# Fitting a minibinder to a ferredoxin surface

How do you grip a surface where acidic side chains sit beside greasy ones and exposed backbone? Covering the greasy parts is favorable, but each polar group stripped of water needs a new partner. That is the problem posed by this site on the ferredoxin component of the naphthalene 1,2-dioxygenase system, from Pseudomonadota.

The target sequence: MTASQALIFPEQANSGQWIAVGTLAELFGQGDCAGVQVSGRKVGLFKVDDELFAVDDICTHGNALLSDGDLDGYEIECPLHAGAFDLRSGKALCSPLLKNTRCHQVKAEDGCVFVQLVTVEA

The starting minibinder, 91 residues long: NTAYYYYLLKNKSLEEVLDIMLEMAKKEPKSYSGQKIINEAKKIVKNKDYKKLKDKIIEFMMKTPISSDPFMKSFRRGLYAIIQYLDENEQ

Modelled complex:
């Protein structure tokens, strides 16, 4: 789209639609990690106390889903590789060669969970 | 638990571990896809095609919808342990 060359700030990169992905009970009734698909992308969802987080579900090493991993505070550990990510920033931990993951926006309204994909690459 | 599956793979054959996982899958009402992947894996192991086994497991993991279900999470940790075992034994 030719008219979309306007300056984009980080907070404005999240201008896509909010997509309903399920209820809190469906996603987190039995655990704190869930995987969903949003517009063809695999998204990992994580609940830390009353906070929700969303990141790309495929580990940046590949071949593994972060929603299958171990959640400890705000850190999600990949189930296949010795790597972890901070859910608040997407920052890869423990290795300078591990690429950061991408955080998406997530919210709950009346028990329904919505995801807004981030279109800017991490 | 990942340590559990690593212990099993060090002390039992891959086919024996797959049999254990199959019996676990049979006990879970939502386990039809879990039984299917294990039965496919057992056939591949009989042919000793370990690269095909790894590829098949990864395909399953990426294709199957994920939930917060503790059984499926534990079952999938077993599949990840098999992938790591195959990687460590890629002679």
């Amino acid at each position: 789209m030719t008219a979309s060359q306007a300056l984009i700030f980080p907070e404005q990169a999240n201008s896509g639609q909010w997509i309903a992905v399920g209820t809190l009970a469906e996603l987190f009734g039995q655990g704190d990690c869930a995987g969903v698909q949003v517009s063809g992308r695999k998204v990992g969802l994580f609940k830390v106390d009353d906070e929700l987080f969303a990141v790309d579900d495929i580990c940046t090493h590949g071949n593994a889903l972060l929603s299958d991993g171990d959640l400890d505070g705000y850190e999600i550990e990949c189930p296949l590789h010795a790597g972890a990510f901070d859910l608040r920033s997407g920052k890869a931990l423990c290795s300078p060669l591990l690429k950061n993951t991408r955080c998406h926006q997530v919210k709950a309204e009346d028990g329904c969970v919505f995801v807004q994909l981030v279109t800017v690459e991490a | 638990n990942t340590a559990y599956y690593y212990y099993l793979l060090k002390n039992k054959s891959l086919e024996e571990v797959l049999d254990i996982m199959l019996e676990m899958a049979k006990k879970e009402p939502k386990s039809y896809s879990g039984q299917k992947i294990i039965n496919e894996a057992k056939k591949i192991v009989k042919n000793k095609d370990y690269k095909k086994l790894k590829d098949k497991i990864i395909e399953f993991m990426m294709k199957t919808p994920i939930s917060s279900d503790p059984f499926m999470k534990s079952f999938r940790r077993g599949l990840y342990a098999i992938i790591q075992y195959l990687d460590e034994n890629e002679q």

Every structure and binding verdict here comes from computation, not experiment.

At the start, the binder's helix 4 lies against target N63, A64 and L65, and the following loop touches target G31 and G35. Helix 5 faces the target's acidic D68 and D70 and nonpolar P79 and L80. Each variant makes several swaps in the best binder so far, the working design.

## Helix 5 and its neighbors

The first variant swaps I to K at position 66, S to A at 68, Y to R at 80 and E to K at 88. Its predicted result: a large loss in affinity. Binder Y80 normally rests against target A64, D68, P79 and L80, hydrogen bonding to D68 and the L65 backbone. Arginine plausibly suits that mixed patch poorly, but the variant has no reliable placement to inspect.

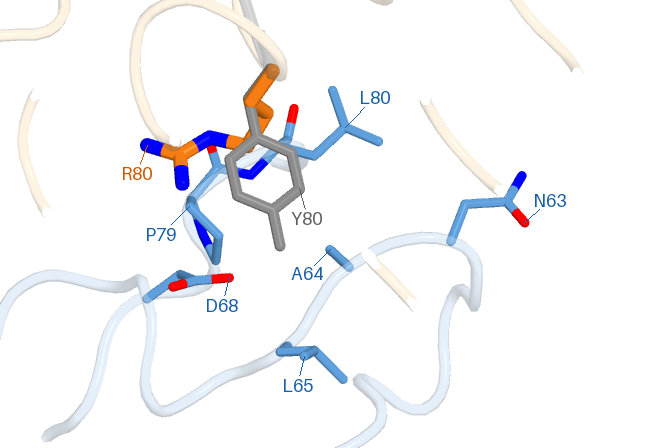
Y to R at 80, overlaid on the earlier pose, with the old side chain gray, the new orange, and target residues including L65 and D68 blue. Throughout, dashed lines are the polar contacts of just the one model drawn; the description keeps to bonds found in a majority of the models.

In silico, M to N at position 62, P to E at 70 and Y to R at 80 should lower affinity. The binder docks differently. Its R80 forms salt bridges with target E75 and E77, while its N62 bonds to the target's A82 backbone, abandoning methionine's contacts with target N63, A64 and L65. The new pairings apparently fail to compensate.

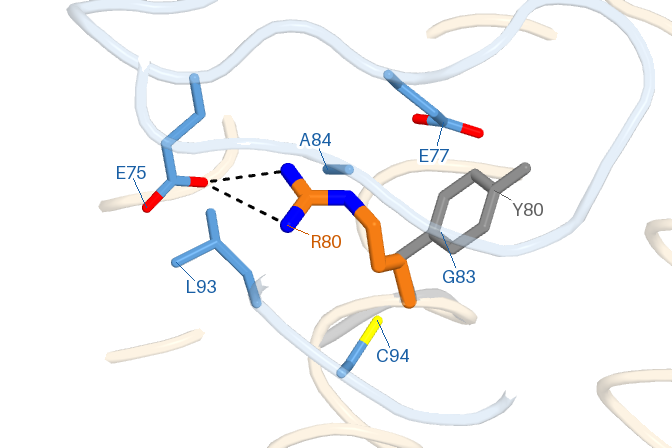
Y to R at 80 near target E75 and E77, with the old binder overlaid on the new pose.

With S to T at position 68, R to Q at 77, Y to F at 80 and I to V at 83, engagement likely fades sharply. No dependable pose emerges. These modest-looking swaps remove specific chemistry: phenylalanine lacks the hydroxyl for bonding to target D68, and glutamine lacks the charge for a salt bridge with target D70.

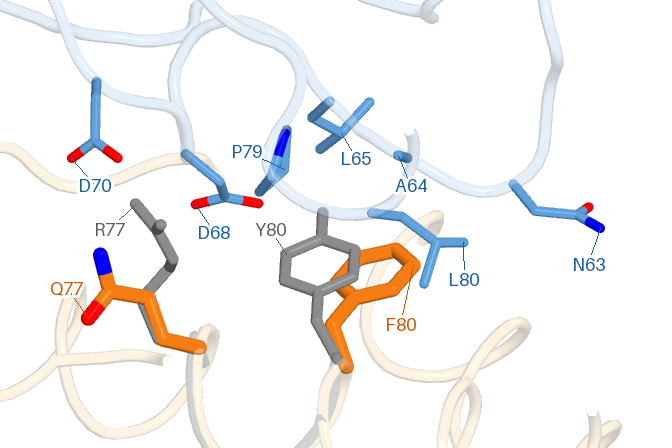
Y to F at 80 and R to Q at 77, overlaid on the earlier pose near target D68 and D70.

Swapping I to Y at position 58, M to K at 61, R to H at 76 and R to S at 77 should make binding far weaker than the working design's. Binder R76 and R77 normally pair with target D68 and D70. Their shorter, largely neutral replacements may be why docking becomes uncertain.

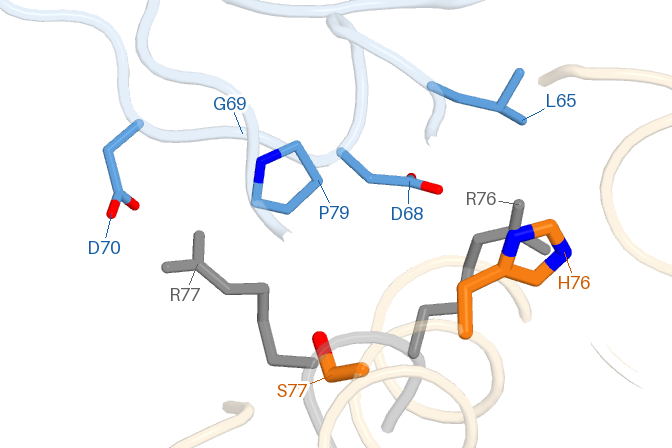
R to S at 77 and R to H at 76, with target D68 and D70.

Next come I to G at position 66, S to G at 68 and Y to R at 80. The computed verdict: a large loss in affinity. The binder sheds the loop side chains that touch target G35 and G31, along with the tyrosine ring. With no credible pose, their contributions cannot be separated here.

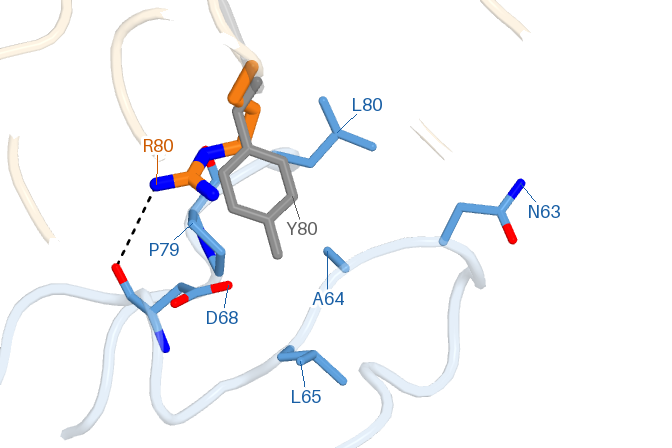
Y to R at 80, with target A64, D68, P79 and L80.

In silico, I to S at position 58, M to V at 61, R to M at 77 and Y to K at 80 should greatly lower affinity. The complex is unresolved. Methionine cannot keep the salt bridge to target D70, and flexible lysine is probably a poor substitute for a ring against target P79 and L80.

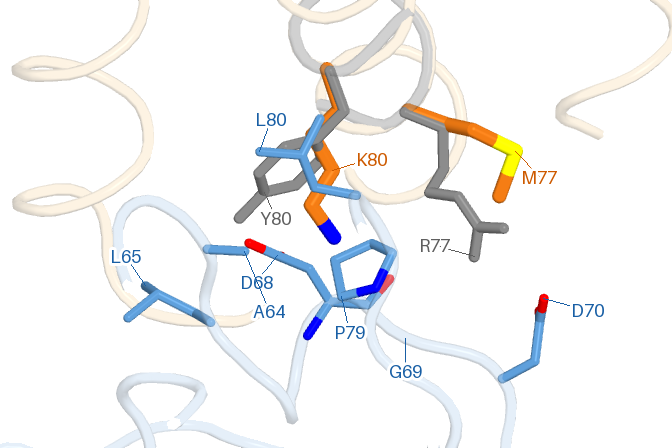
Y to K at 80 and R to M at 77, overlaid on the earlier pose near target D70, P79 and L80.

With R to N at position 77, Y to R at 80 and I to W at 83, engagement likely falls steeply. Besides removing the original partners of target D70 and P79, this puts a bulky ring where binder I83 meets target L80. Crowding is possible, though no trustworthy pose confirms it.

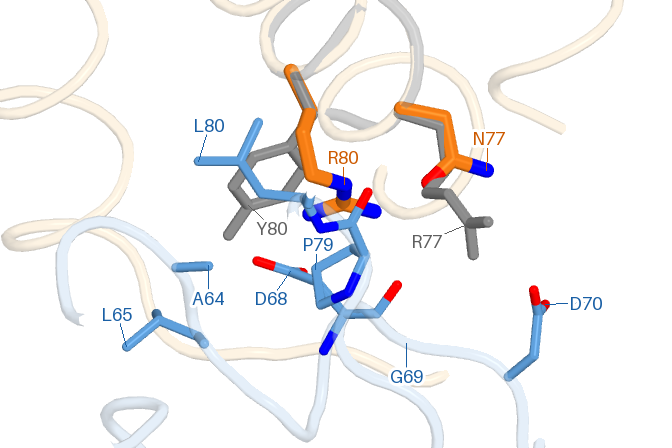
Y to R at 80 and R to N at 77, overlaid on the earlier pose near target D68, D70 and P79.

## The loop and its flanking helices

A variant with M to L at position 62, S to Y at 68 and I to K at 83 should bind far less tightly than the working design. It finds no convincing placement. Tyrosine may be too large for serine's spot against target G31, and lysine brings charge to the nonpolar contact with target L80.

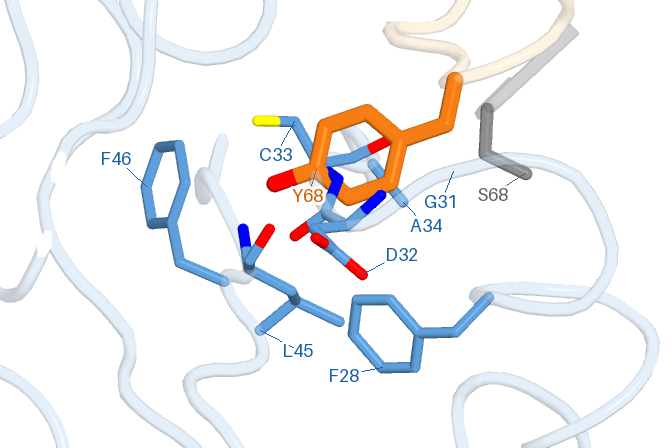
S to Y at 68, overlaid on the earlier pose near target G31, D32 and C33.

Take I to K at position 66, S to A at 68, Y to R at 80 and D to E at 87. The prediction: a large loss in affinity. Docking is again uncertain. Neither D87 nor E88 of the binder steadily touches the target, so suspicion falls on the swaps shared with the first variant.

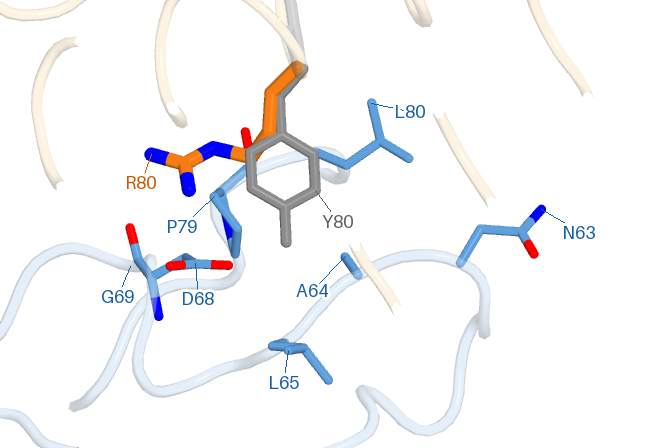
Y to R at 80, overlaid on the earlier pose near target L65, D68 and G69.

In silico, P to Y at position 70, R to Y at 76 and Q to I at 84 should sharply lower affinity. Binder P70 and Q84 only graze the target, whereas R76 has a salt bridge with target D68. Losing it may explain why no clear pose survives, even with binder Y80 intact.

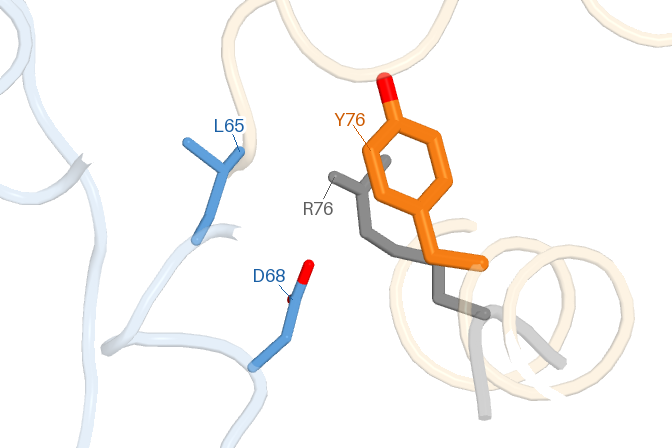
R to Y at 76, with target L65 and D68.

With I to G at position 66, S to P at 67, S to G at 68 and P to K at 70, engagement likely intensifies. Binder position 66 lets go of target G35, but P67 now nestles against target E26 and L27, and binder K70 leans on target Q30. Glycine's flexibility may permit this rearrangement. Both glycines appeared earlier alongside arginine at 80, which suggests that arginine was the liability there. This variant becomes the working design.

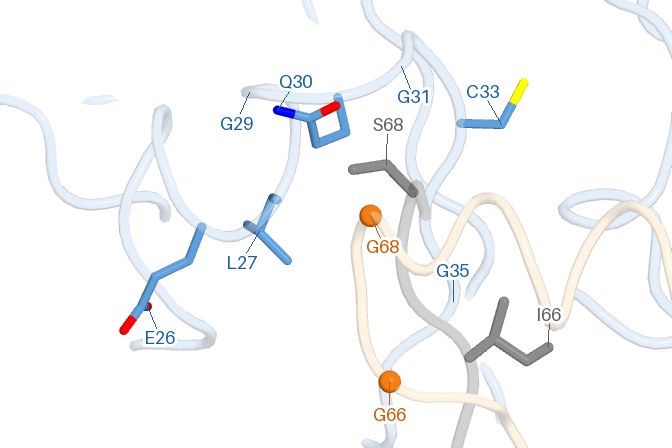
S to G at 68 and I to G at 66, with target E26, Q30, C33 and G35.

Swapping M to P at position 62, R to V at 76 and Y to R at 80 should leave binding far weaker than the new working design's. No pose is reliable. Proline can distort helix 4 where binder M62 covers target N63 through L65, and the other swaps replace partners of target D68.

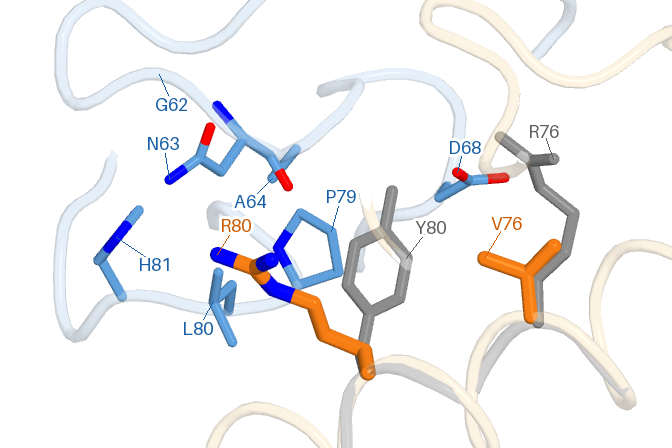
Y to R at 80 and R to V at 76, overlaid on the earlier pose near target D68, P79 and L80.

Now consider R to I at position 76, R to K at 77 and Y to L at 80. The modelled result: a large loss in affinity. Lysine keeps a charge for target D70, but neither isoleucine nor leucine offers a polar partner for target D68, a plausible reason the binder fails to settle.

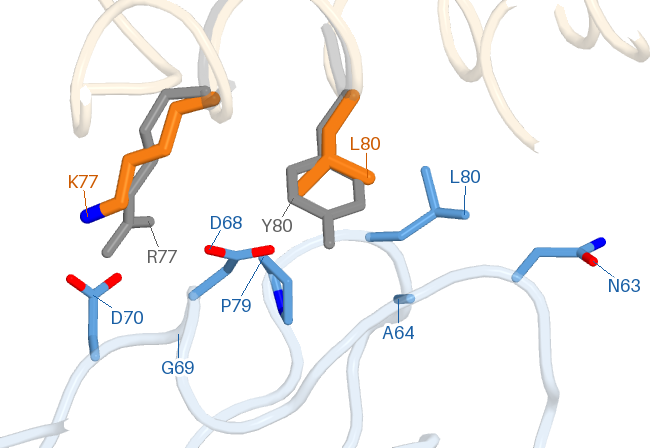
Y to L at 80 and R to K at 77, overlaid on the earlier pose near target D68 and D70.

## Around the target's strands and short helix

In silico, Q to E at position 35, M to I at 61 and P to G at 67 should raise affinity. Binder I61 presses on target L65, which methionine only brushed, while binder E35 makes no steady contact.

The loop now holds three consecutive glycines. Position 67 leaves target E26 and L27 to hydrogen bond through its backbone with target S67 and D68. Binder G66 and G68 pair backbone to backbone with target G35 and C33, respectively, probably helped by having no side chains in the way. Binder D69 takes over from K70 against target Q30, and binder T64 releases target G35. All three swaps join the working design.

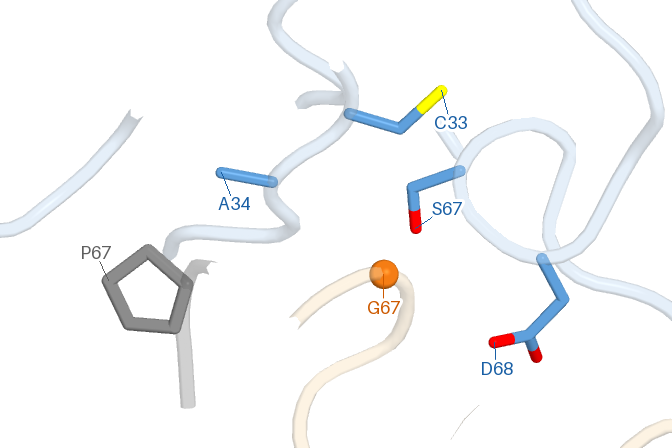
P to G at 67 near target C33, S67 and D68, with the old binder overlaid on the new pose.

With G to A at position 66, K to R at 73 and Q to N at 84, engagement likely fades. Binder A66 loses the backbone bond to target G35. Binder G67 takes it over but releases target S67 and D68, and binder I61 slips off target L65. Alanine's methyl may shift the loop, at a cost that new contacts, including binder R73 against target C33, do not repay. The working design stays.

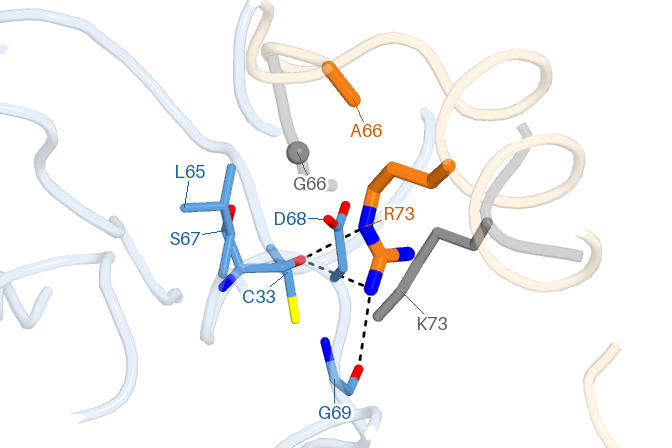
K to R at 73 and G to A at 66, with target C33, S67 and G69.

A variant with K to R at position 70, K to A at 73 and R to F at 76 should bind far less tightly than the working design. Binder K73 and R76 both normally lie against target D68, and K73 also bonds to the target's G69 backbone. Removing both charges may explain the lack of a dependable pose.

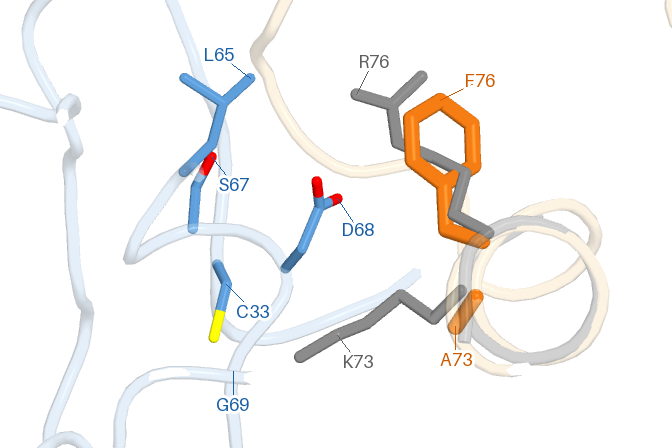
K to A at 73 and R to F at 76, overlaid on the earlier pose near target D68 and G69.

## The whole interface

The best design, predicted to bind far better than the start, carries Q to E at position 35, M to I at 61, glycines at 66 through 68 and P to K at 70.

Its sequence: NTAYYYYLLKNKSLEEVLDIMLEMAKKEPKSYSGEKIINEAKKIVKNKDYKKLKDKIIEFIMKTPGGGDKFMKSFRRGLYAIIQYLDENEQ

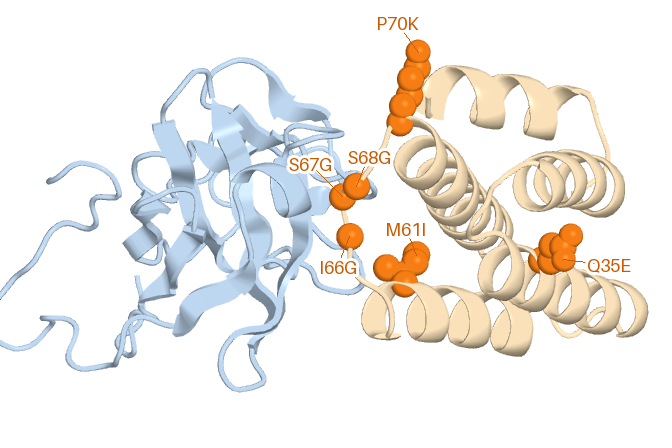
The final complex, with the target pale blue, the binder pale orange and side chains that differ from the start as orange spheres.

Because the swaps come in groups, each position's role remains an inference. On binder helix 5, the predictions favor positive K73, R76 and R77 around target D68 and D70, and a tyrosine at 80 that supplies both ring and hydroxyl. They favor nonpolar side chains at binder positions 58, 61, 62 and 83 to cover target N63 through L65 and L80. Between the helices, they favor glycines at 66 through 68 that bond directly to the target's backbone.

They argue against adding bulk to that glycine loop, stripping helix 5 of its positive charges, or trading the binder's Y80 for another charge simply because the target is acidic.